# Side-chain substitutions in a minibinder against a DUF2507 domain-containing protein

The site on this DUF2507 domain-containing protein from Lactobacillales posed a mixed chemical problem. Aliphatic side chains lay close to acidic, basic and neutral polar residues, so a binder had to cover hydrocarbon while accommodating groups that are costly to remove from water.

Target sequence: MNWSYLFMSEKLYKSIIEDTKTKDFWGELFLRDSLIKELLGKDNHNIMYWAGKKMARKFQIKDALDLIIFFKQSGLGNLELKSESTSCVQWNLSGDIVDKRIQNDADADFMFEAGFLAQTTEQQMGVLAEAEMNPKEDKNGVVLIRVHMDQKQPSNTPIDNKSFEIINK

Starting minibinder, 66 residues: DEEIERILEEIFEGARELYRLGQRLMRLAHARGKASPEIIAEIEELFPIALEMYEAASRIQQLVRQ

Backbone model:
């Protein structure tokens, strides 16, 4: 048993619980940044990207505004559309939970969010889409996620005609 | 009140539409070579307006349902 792991676990718990901005996120971060990270180990990065895509197929959000609300409700952070063209959609992800995850781990990844955004875009546009992240482009607590679309490659993803309806009423 | 809820749903849908139109404008600006920093900045103003529309309707709905 590594003493640094025990110290880091206690530090994670205290960091979140003692901060009134993030204490209500402990359950989420315990599962994501402790349990799931432990279970997946070095495969966490790639598996979470695929998991994000899988969840987007289950929660098929058709509007960018609903996606923003869903990310807030899910404790993933605040999404803001940075730019959009026919080949690329750029999202800014920020907020107290994003700040806390980065504060606790300089190598914190957002691959679940990237996979979710990529698959959502693919379903909305009907073309192949993949997300790219470059941590060097992140600044001032804002994570940049780029979704690249290939207008020449149709999506093979089955489209369920049911839409997921946001509850914020 | 059923009519109030119907009007609020129209406002929610209006906010989604405004956001969607902002996205469409931005895509067209890039595609047509009209993506100057000045034009993009004005289009970007539509997104927080749409989000505020949605959030205001949500606050009204919560108060009405109390």
């Amino acid at each position: 048993m590594n003493w640094s792991y025990l110290f880091m676990s206690e530090k994670l718990y205290k960091s979140i619980i003692e901060d009134t901005k993030t204490k209500d996120f402990w359950g989420e971060l315990f599962l994501r940044d402790s349990l799931i990270k432990e279970l997946l180990g070095k495969d966490n990065h790639n598996i979470m990207y695929w998991a994000g895509k899988k969840m987007a197929r289950k929660f098929q959000i058709k509007d960018a505004l609903d996606l923003i609300i869903f990310f807030k409700q899910s404790g993933l952070g605040n999404l803001e559309l940075k730019s959009e063209s026919t080949s690329c959609v750029q999202w800014n992800l920020s907020g107290d939970i994003v700040d806390k995850r980065i504060q606790n781990d300089a190598d914190a990844d957002f691959m679940f969010e990237a996979g979710f955004l990529a698959q959502t875009t693919e379903q909305q546009m009907g073309v192949l889409a993949e997300a790219e992240m470059n941590p060097k482009e992140d600044k001032n607590g804002v994570v940049l996620i780029r979704v690249h679309m290939d207008q020449k490659q149709p999506s093979n993803t089955p489209i369920d005609n049911k839409s997921f309806e946001i509850i914020n009423k | 009140d059923e009519e109030i809820e119907r009007i609020l749903e129209e406002i929610f849908e209006g906010a989604r539409e405004l956001y969607r139109l902002g996205q469409r404008l931005m895509r067209l600006a890039h595609a047509r070579g009209k993506a100057s920093p000045e034009i993009i900045a004005e289009i970007e103003e539509l997104f927080p307006i749409a989000l505020e529309m949605y959030e205001a309707a949500s606050r009204i709905q919560q108060l009405v349902r109390q």

All structures and effects on binding were computed with a model, and none was measured. Each mutant was made from the best design so far and compared with it, and only improvements were carried forward. Substituted residues always belong to the binder.

## The two ends of the interface

What Gln62Arg in helix 2 did was leave predicted binding as it was. The glutamine only grazed target Lys169, and the arginine found no stable partner. A new contact between binder Arg27 and target Met125 brought no evident benefit.

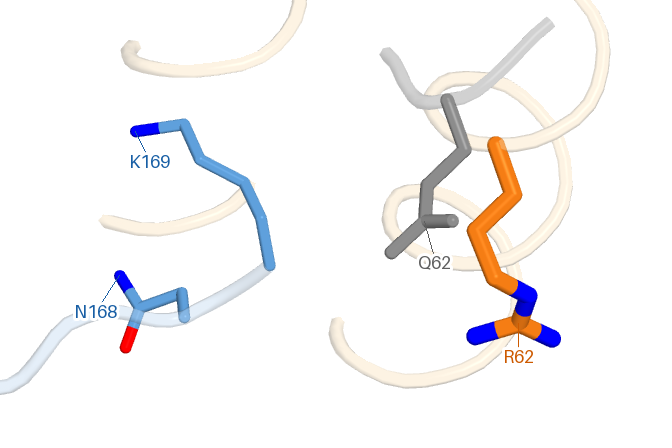
Gln62Arg near target Asn168 and Lys169, with the old side chain in gray, the new one in orange and target residues in blue. Only one of the repeated predictions is pictured each time, with dashes for its possible hydrogen bonds; the discussion ignores those that don't recur across predictions.

Within helix 1, His30Tyr did not appreciably alter modelled affinity. Either ring rested against target Ser85, suggesting that the larger one added little.

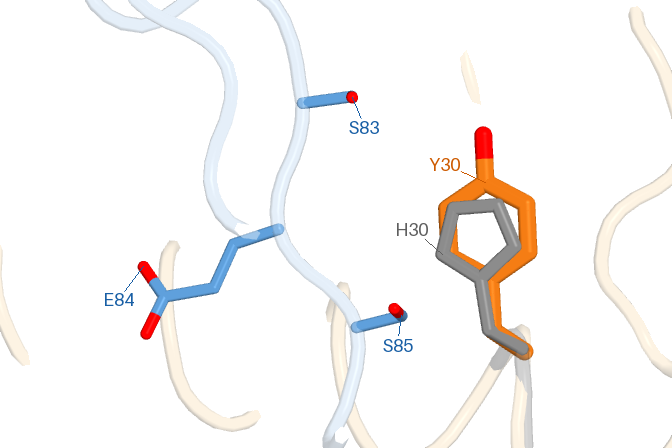
His30Tyr beside target Ser83, Glu84 and Ser85.

Predicted affinity following Ser58Asn in helix 2 was maintained. The serine had hydrogen-bonded to the backbone of target Asn168, whereas asparagine merely brushed Asn168 and Lys169, so that bond appeared dispensable.

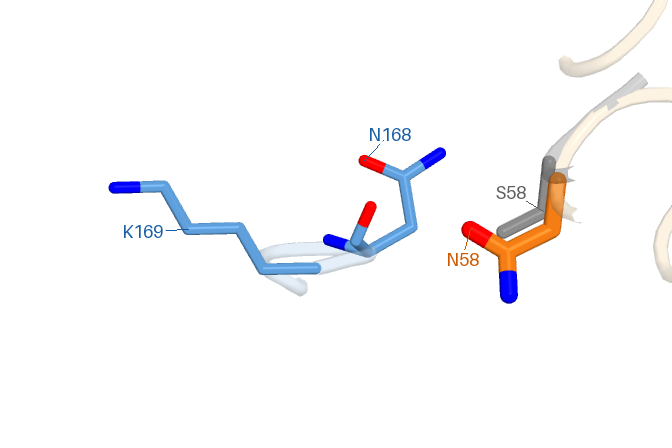
Ser58Asn with target Asn168 and Lys169.

## The hydrophobic patch and its polar border

The effect of Tyr19Phe in helix 1 was to boost predicted binding, and this mutant became the best design so far. Both rings lay against target Ala64, Leu65, Ile68 and Leu81, while binder Leu51 gained a contact with target Ile68. Removing the hydroxyl probably spared the cost of burying a polar group among aliphatic side chains.

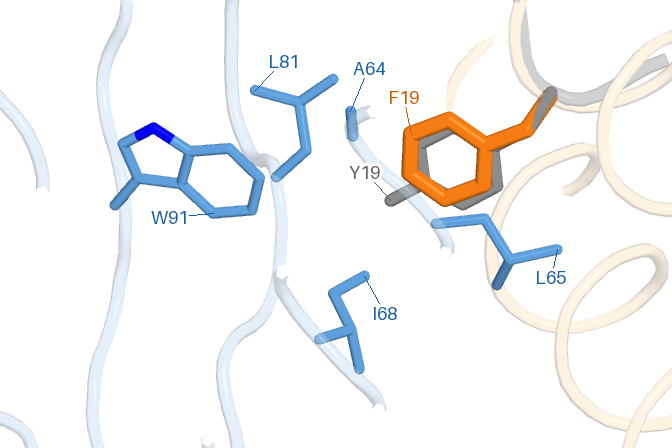
Tyr19Phe among target Ala64, Leu65, Ile68, Leu81 and Trp91.

In helix 1, Phe12Gln left computed affinity essentially unchanged. Glutamine gave up most of the ring's packing against target Asn168. New contacts may have compensated: binder Ser58 and Arg65 hydrogen-bonded to that residue, and binder Gln62 met target Lys169.

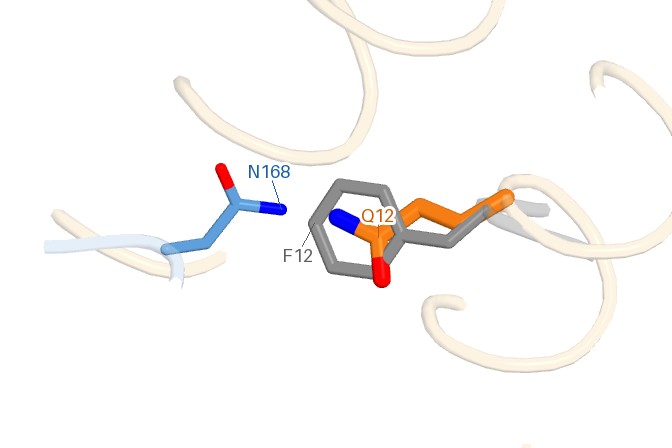
Phe12Gln next to target Asn168.

Modelled affinity decreased following Gln23Ser in helix 1. Serine preserved the hydrogen bond to target Glu84 but lost the glutamine's packing against Leu81 and Glu84. The longer side chain thus seemed to contribute through its methylene groups as well as its polar tip.

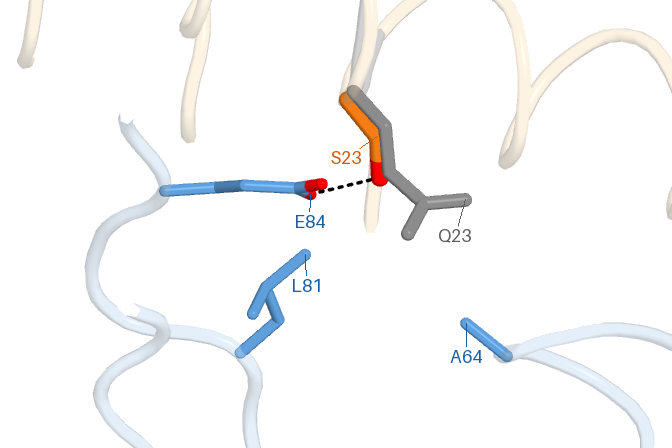
Gln23Ser with target Ala64, Leu81 and Glu84.

His30Tyr, now made alongside Phe19, left predicted binding where it was. Tyrosine reached target Glu84 in addition to the histidine's partner, Ser85, but the broader contact gave no clear advantage.

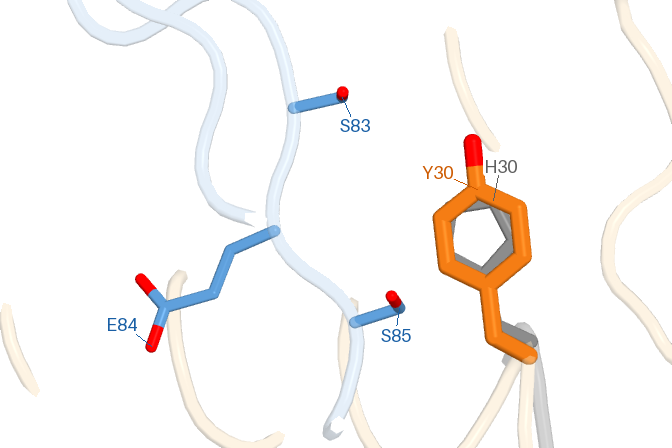
His30Tyr alongside target Ser83, Glu84 and Ser85.

Within helix 1, Arg16Asn lowered the expected affinity. Arginine had lain against target Asp66 and formed a salt bridge with it. Asparagine hydrogen-bonded to Asp66 and touched target Asp63 and Leu65, while binder Leu51 lost target Ile68. A neutral amide was probably a poorer match for this acidic spot than a long cation.

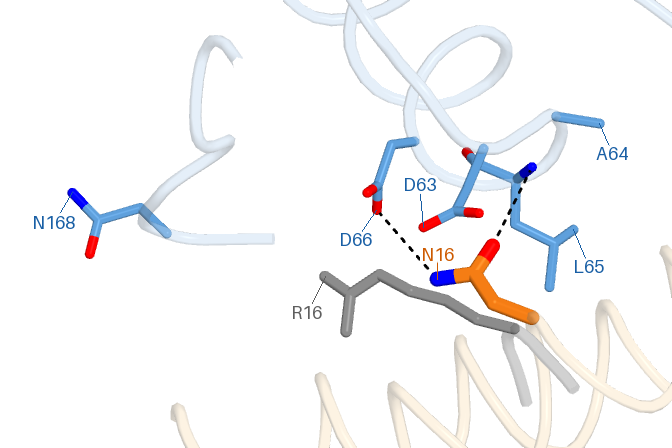
Arg16Asn near target Asp63, Leu65 and Asp66.

Computed affinity held steady after Tyr54Asn in helix 2. Tyrosine had covered target Leu65 and Ile69 and hydrogen-bonded to Asn168, all of which asparagine scarcely reached. Binder Arg16 also lost its packing against target Asp66. The contacts did not explain why these losses were tolerated.

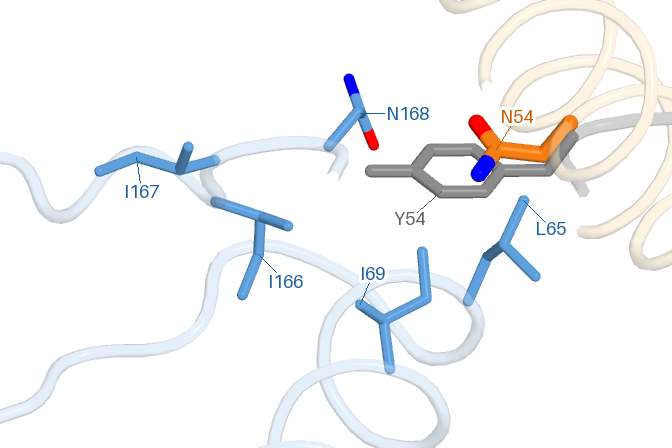
Tyr54Asn with target Leu65, Ile69 and Asn168.

Together, Phe12Arg in helix 1 and Phe47Tyr and Leu51Met in helix 2 reduced predicted binding. Each position kept its target partners: Asn168 for residue 12, Leu81 for residue 47, and Leu65 and Ile68 for residue 51. However, binder Gln23 lost its packing against target Glu84, and binder Met26 lost Ser83 and Glu84. A looser fit along this strand may have been responsible, but no single substitution could be blamed.

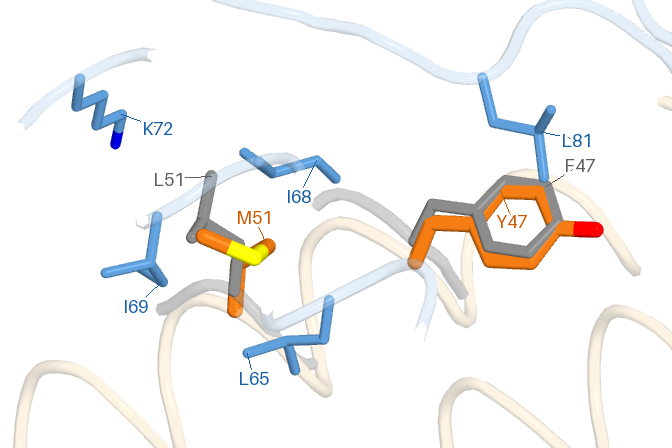
Leu51Met and Phe47Tyr facing target Leu65, Ile68 and Leu81.

In helix 1, Phe19Ile decreased modelled affinity. Isoleucine retained target Leu65 but no longer reached Ala64, Ile68 or Leu81, suggesting that it could not span the patch as a ring did. Binder Leu51 also lost target Leu65. Binder Arg16 exchanged its packing against target Asp66 for a salt bridge with Asp63, close to the like charge of target Lys62.

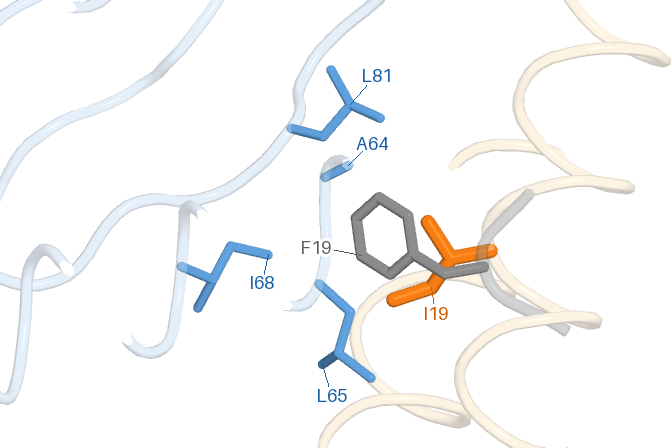
Phe19Ile among target Ala64, Leu65, Ile68 and Leu81.

Predicted affinity was maintained following Gln61Glu in helix 2. Glutamine had only skimmed target Asn168 and Lys169, and glutamate skimmed Asn168 alone, while binder Arg16 gained a hydrogen bond to that residue. The new charge formed no salt bridge and was probably too peripheral to matter.

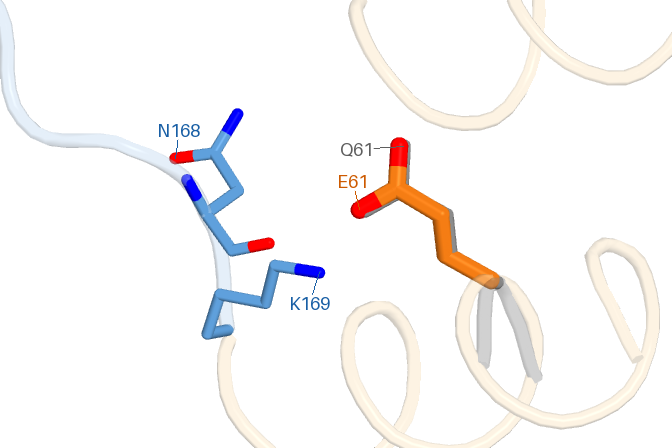
Gln61Glu near target Asn168 and Lys169.

What Ala15Glu in helix 1 did was sharply reduce predicted binding. Alanine had lightly touched target Leu65. The mutant could not be placed reliably on the target, so its contacts were unknown, but a larger, charged side chain plausibly fitted badly beside the leucine.

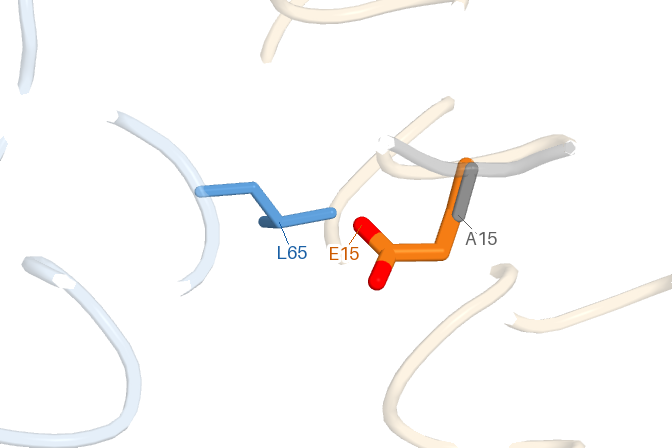
Ala15Glu near target Leu65, with the mutant superimposed on the earlier design's pose.

Within helix 2, Tyr54Ile lowered computed affinity. Isoleucine kept target Leu65 and gained Lys169, but lost Ile69 and the hydrogen bond to Asn168. Since asparagine had been tolerated here, loss of the ring alone was an unlikely cause. The branched side chain may instead have shifted the interface, as binder Arg16 again traded packing against target Asp66 for a salt bridge with Asp63, near the positive Lys62.

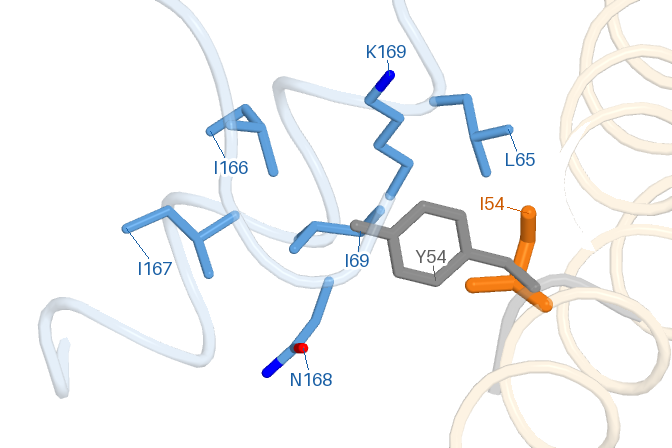
Tyr54Ile with target Leu65, Ile69, Asn168 and Lys169.

## The target strand and the loop contacts

Predicted affinity increased following Glu44Gln in helix 2, which joined Phe19 in the best design so far. Glutamate had contacted target Lys82 and formed a salt bridge with it, whereas glutamine hydrogen-bonded to its backbone. A bond to the relatively fixed main chain may have been worth more than an ion pair with a flexible lysine.

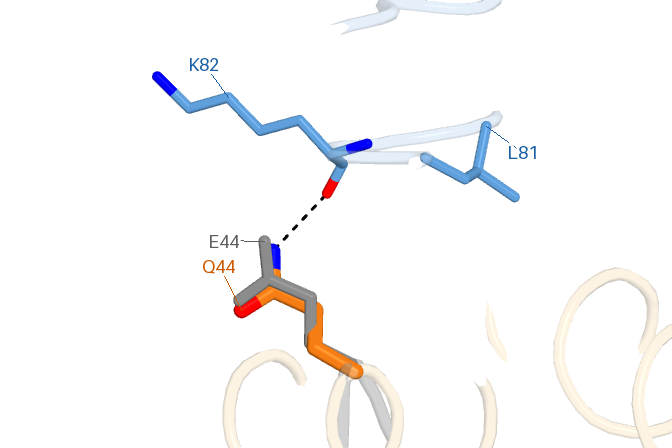
Glu44Gln beside target Leu81 and Lys82.

The effect of Gln23Asn in helix 1 was to weaken modelled binding greatly. Glutamine had lain against target Leu81 and Glu84 and hydrogen-bonded to the latter, but no dependable binding geometry emerged for asparagine. Both shorter replacements therefore pointed to a need for reach, although the contacts did not explain why the penalty was larger than with serine.

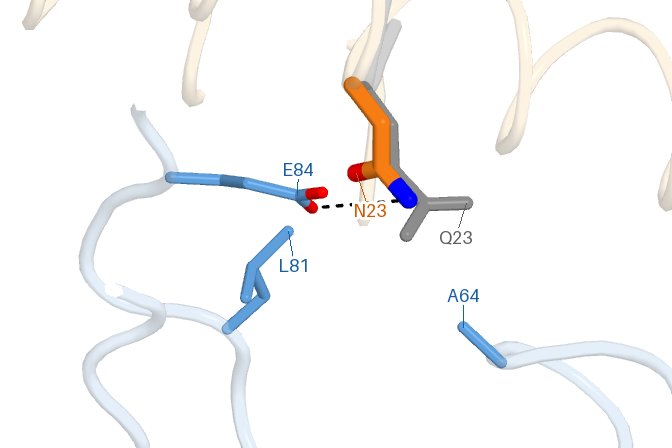
Gln23Asn with target Ala64, Leu81 and Glu84.

Within helix 1, the combination of Phe12His, Met26Gln and Arg27Asn greatly decreased expected affinity. His12 kept the contact with target Asn168 and added a hydrogen bond. Gln26, however, barely reached the methionine's target partners Ser83 and Glu84, and Asn27 lost the salt bridge to Glu84 and most contact with Glu84 and Ser85. Binder Gln23 and His30 also lost packing against target Leu81 and Ser85, respectively. A weakened hold on the strand was the likely cause, though the substitutions were not separated.

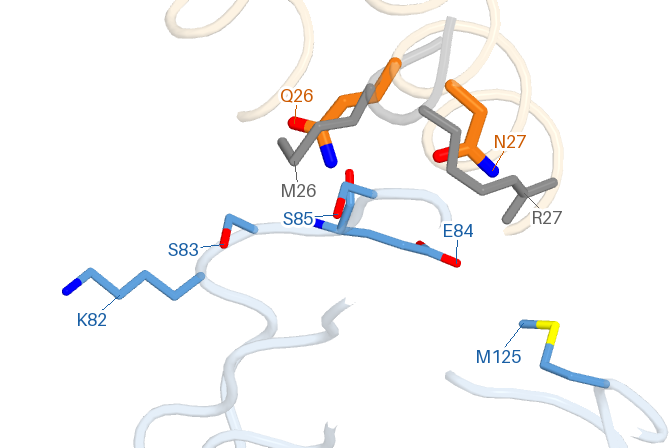
Arg27Asn and Met26Gln facing target Ser83, Glu84 and Ser85.

Computed affinity was maintained when Gln62Arg was made in the design carrying Phe19 and Gln44. Glutamine had no lasting target contact and arginine only grazed target Lys169, consistent with a position at the margin of the interface.

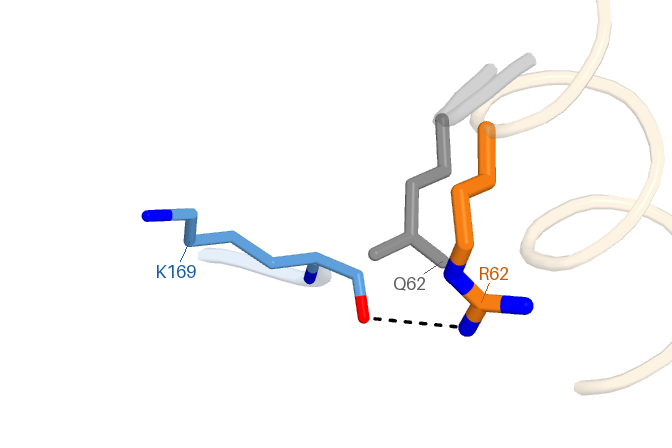
Gln62Arg near target Lys169.

What Phe12Arg and His30Tyr in helix 1 did, together with Pro48Arg in helix 2, was boost predicted binding, and all three were kept. Arg12 preserved the contact with target Asn168. Tyr30 lay across target Ser83, Glu84 and Ser85, where histidine had hydrogen-bonded to Ser83 and touched Ser85. Neither residue at position 48 engaged the target consistently. Replacing proline may have steadied helix 2, and His30Tyr alone had been neutral in earlier designs, but the gain could be assigned only to the combination.

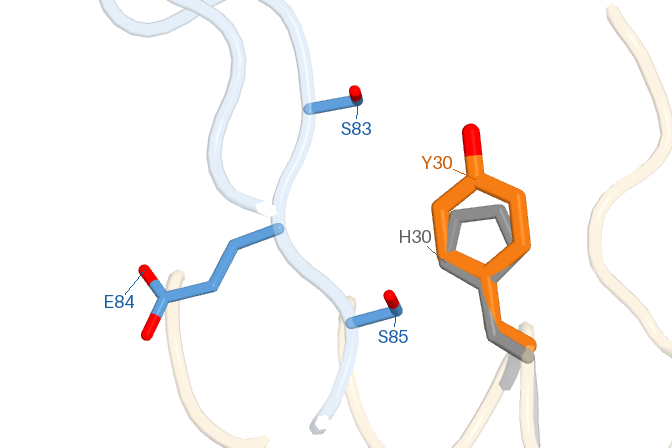
His30Tyr with target Ser83, Glu84 and Ser85.

## The interface as a whole

The best design overall carried Phe12Arg, Tyr19Phe, His30Tyr, Glu44Gln and Pro48Arg. It was predicted to bind far better than the starting design, and its interface was modelled with confidence.

Final sequence: DEEIERILEEIREGARELFRLGQRLMRLAYARGKASPEIIAEIQELFRIALEMYEAASRIQQLVRQ

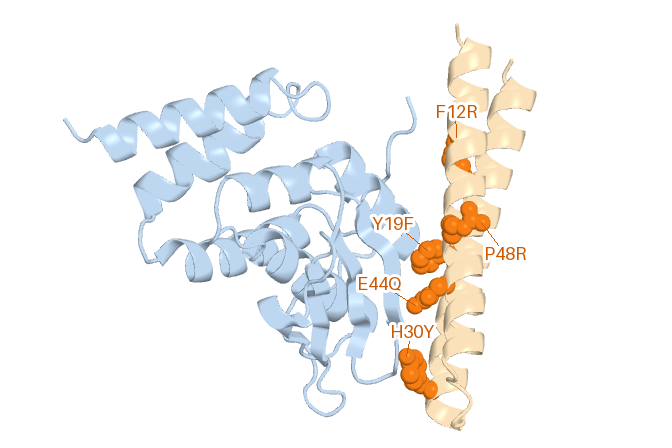
The final complex, with the target in pale blue, the binder in pale orange and side chains that differ from the start as orange spheres.

The predictions favored a nonpolar aromatic ring at binder position 19, spanning target Ala64, Leu65, Ile68 and Leu81, with binder Phe47 and Leu51 covering the same patch. Around it they favored long side chains that combined packing with polar bonds: binder Arg16 at target Asp66, and binder Gln23 at target Leu81 and Glu84. A neutral amide at position 44 suited the backbone of target Lys82. Binder Met26 and Arg27 appeared to secure the strand, although they were changed only as part of a group. The salt bridges from binder Arg20 and Glu55 to target Asp63 and Lys72 persisted but were never tested.

Binder positions 12, 30, 58, 61 and 62 tolerated the single substitutions tried, and position 54 accepted asparagine but not isoleucine. The predictions argued most strongly against glutamate at position 15, asparagine at 23, and the combination that put neutral amides at 26 and 27. They also disfavored serine at 23, a short neutral side chain at 16, and a branched aliphatic residue in place of the ring at 19.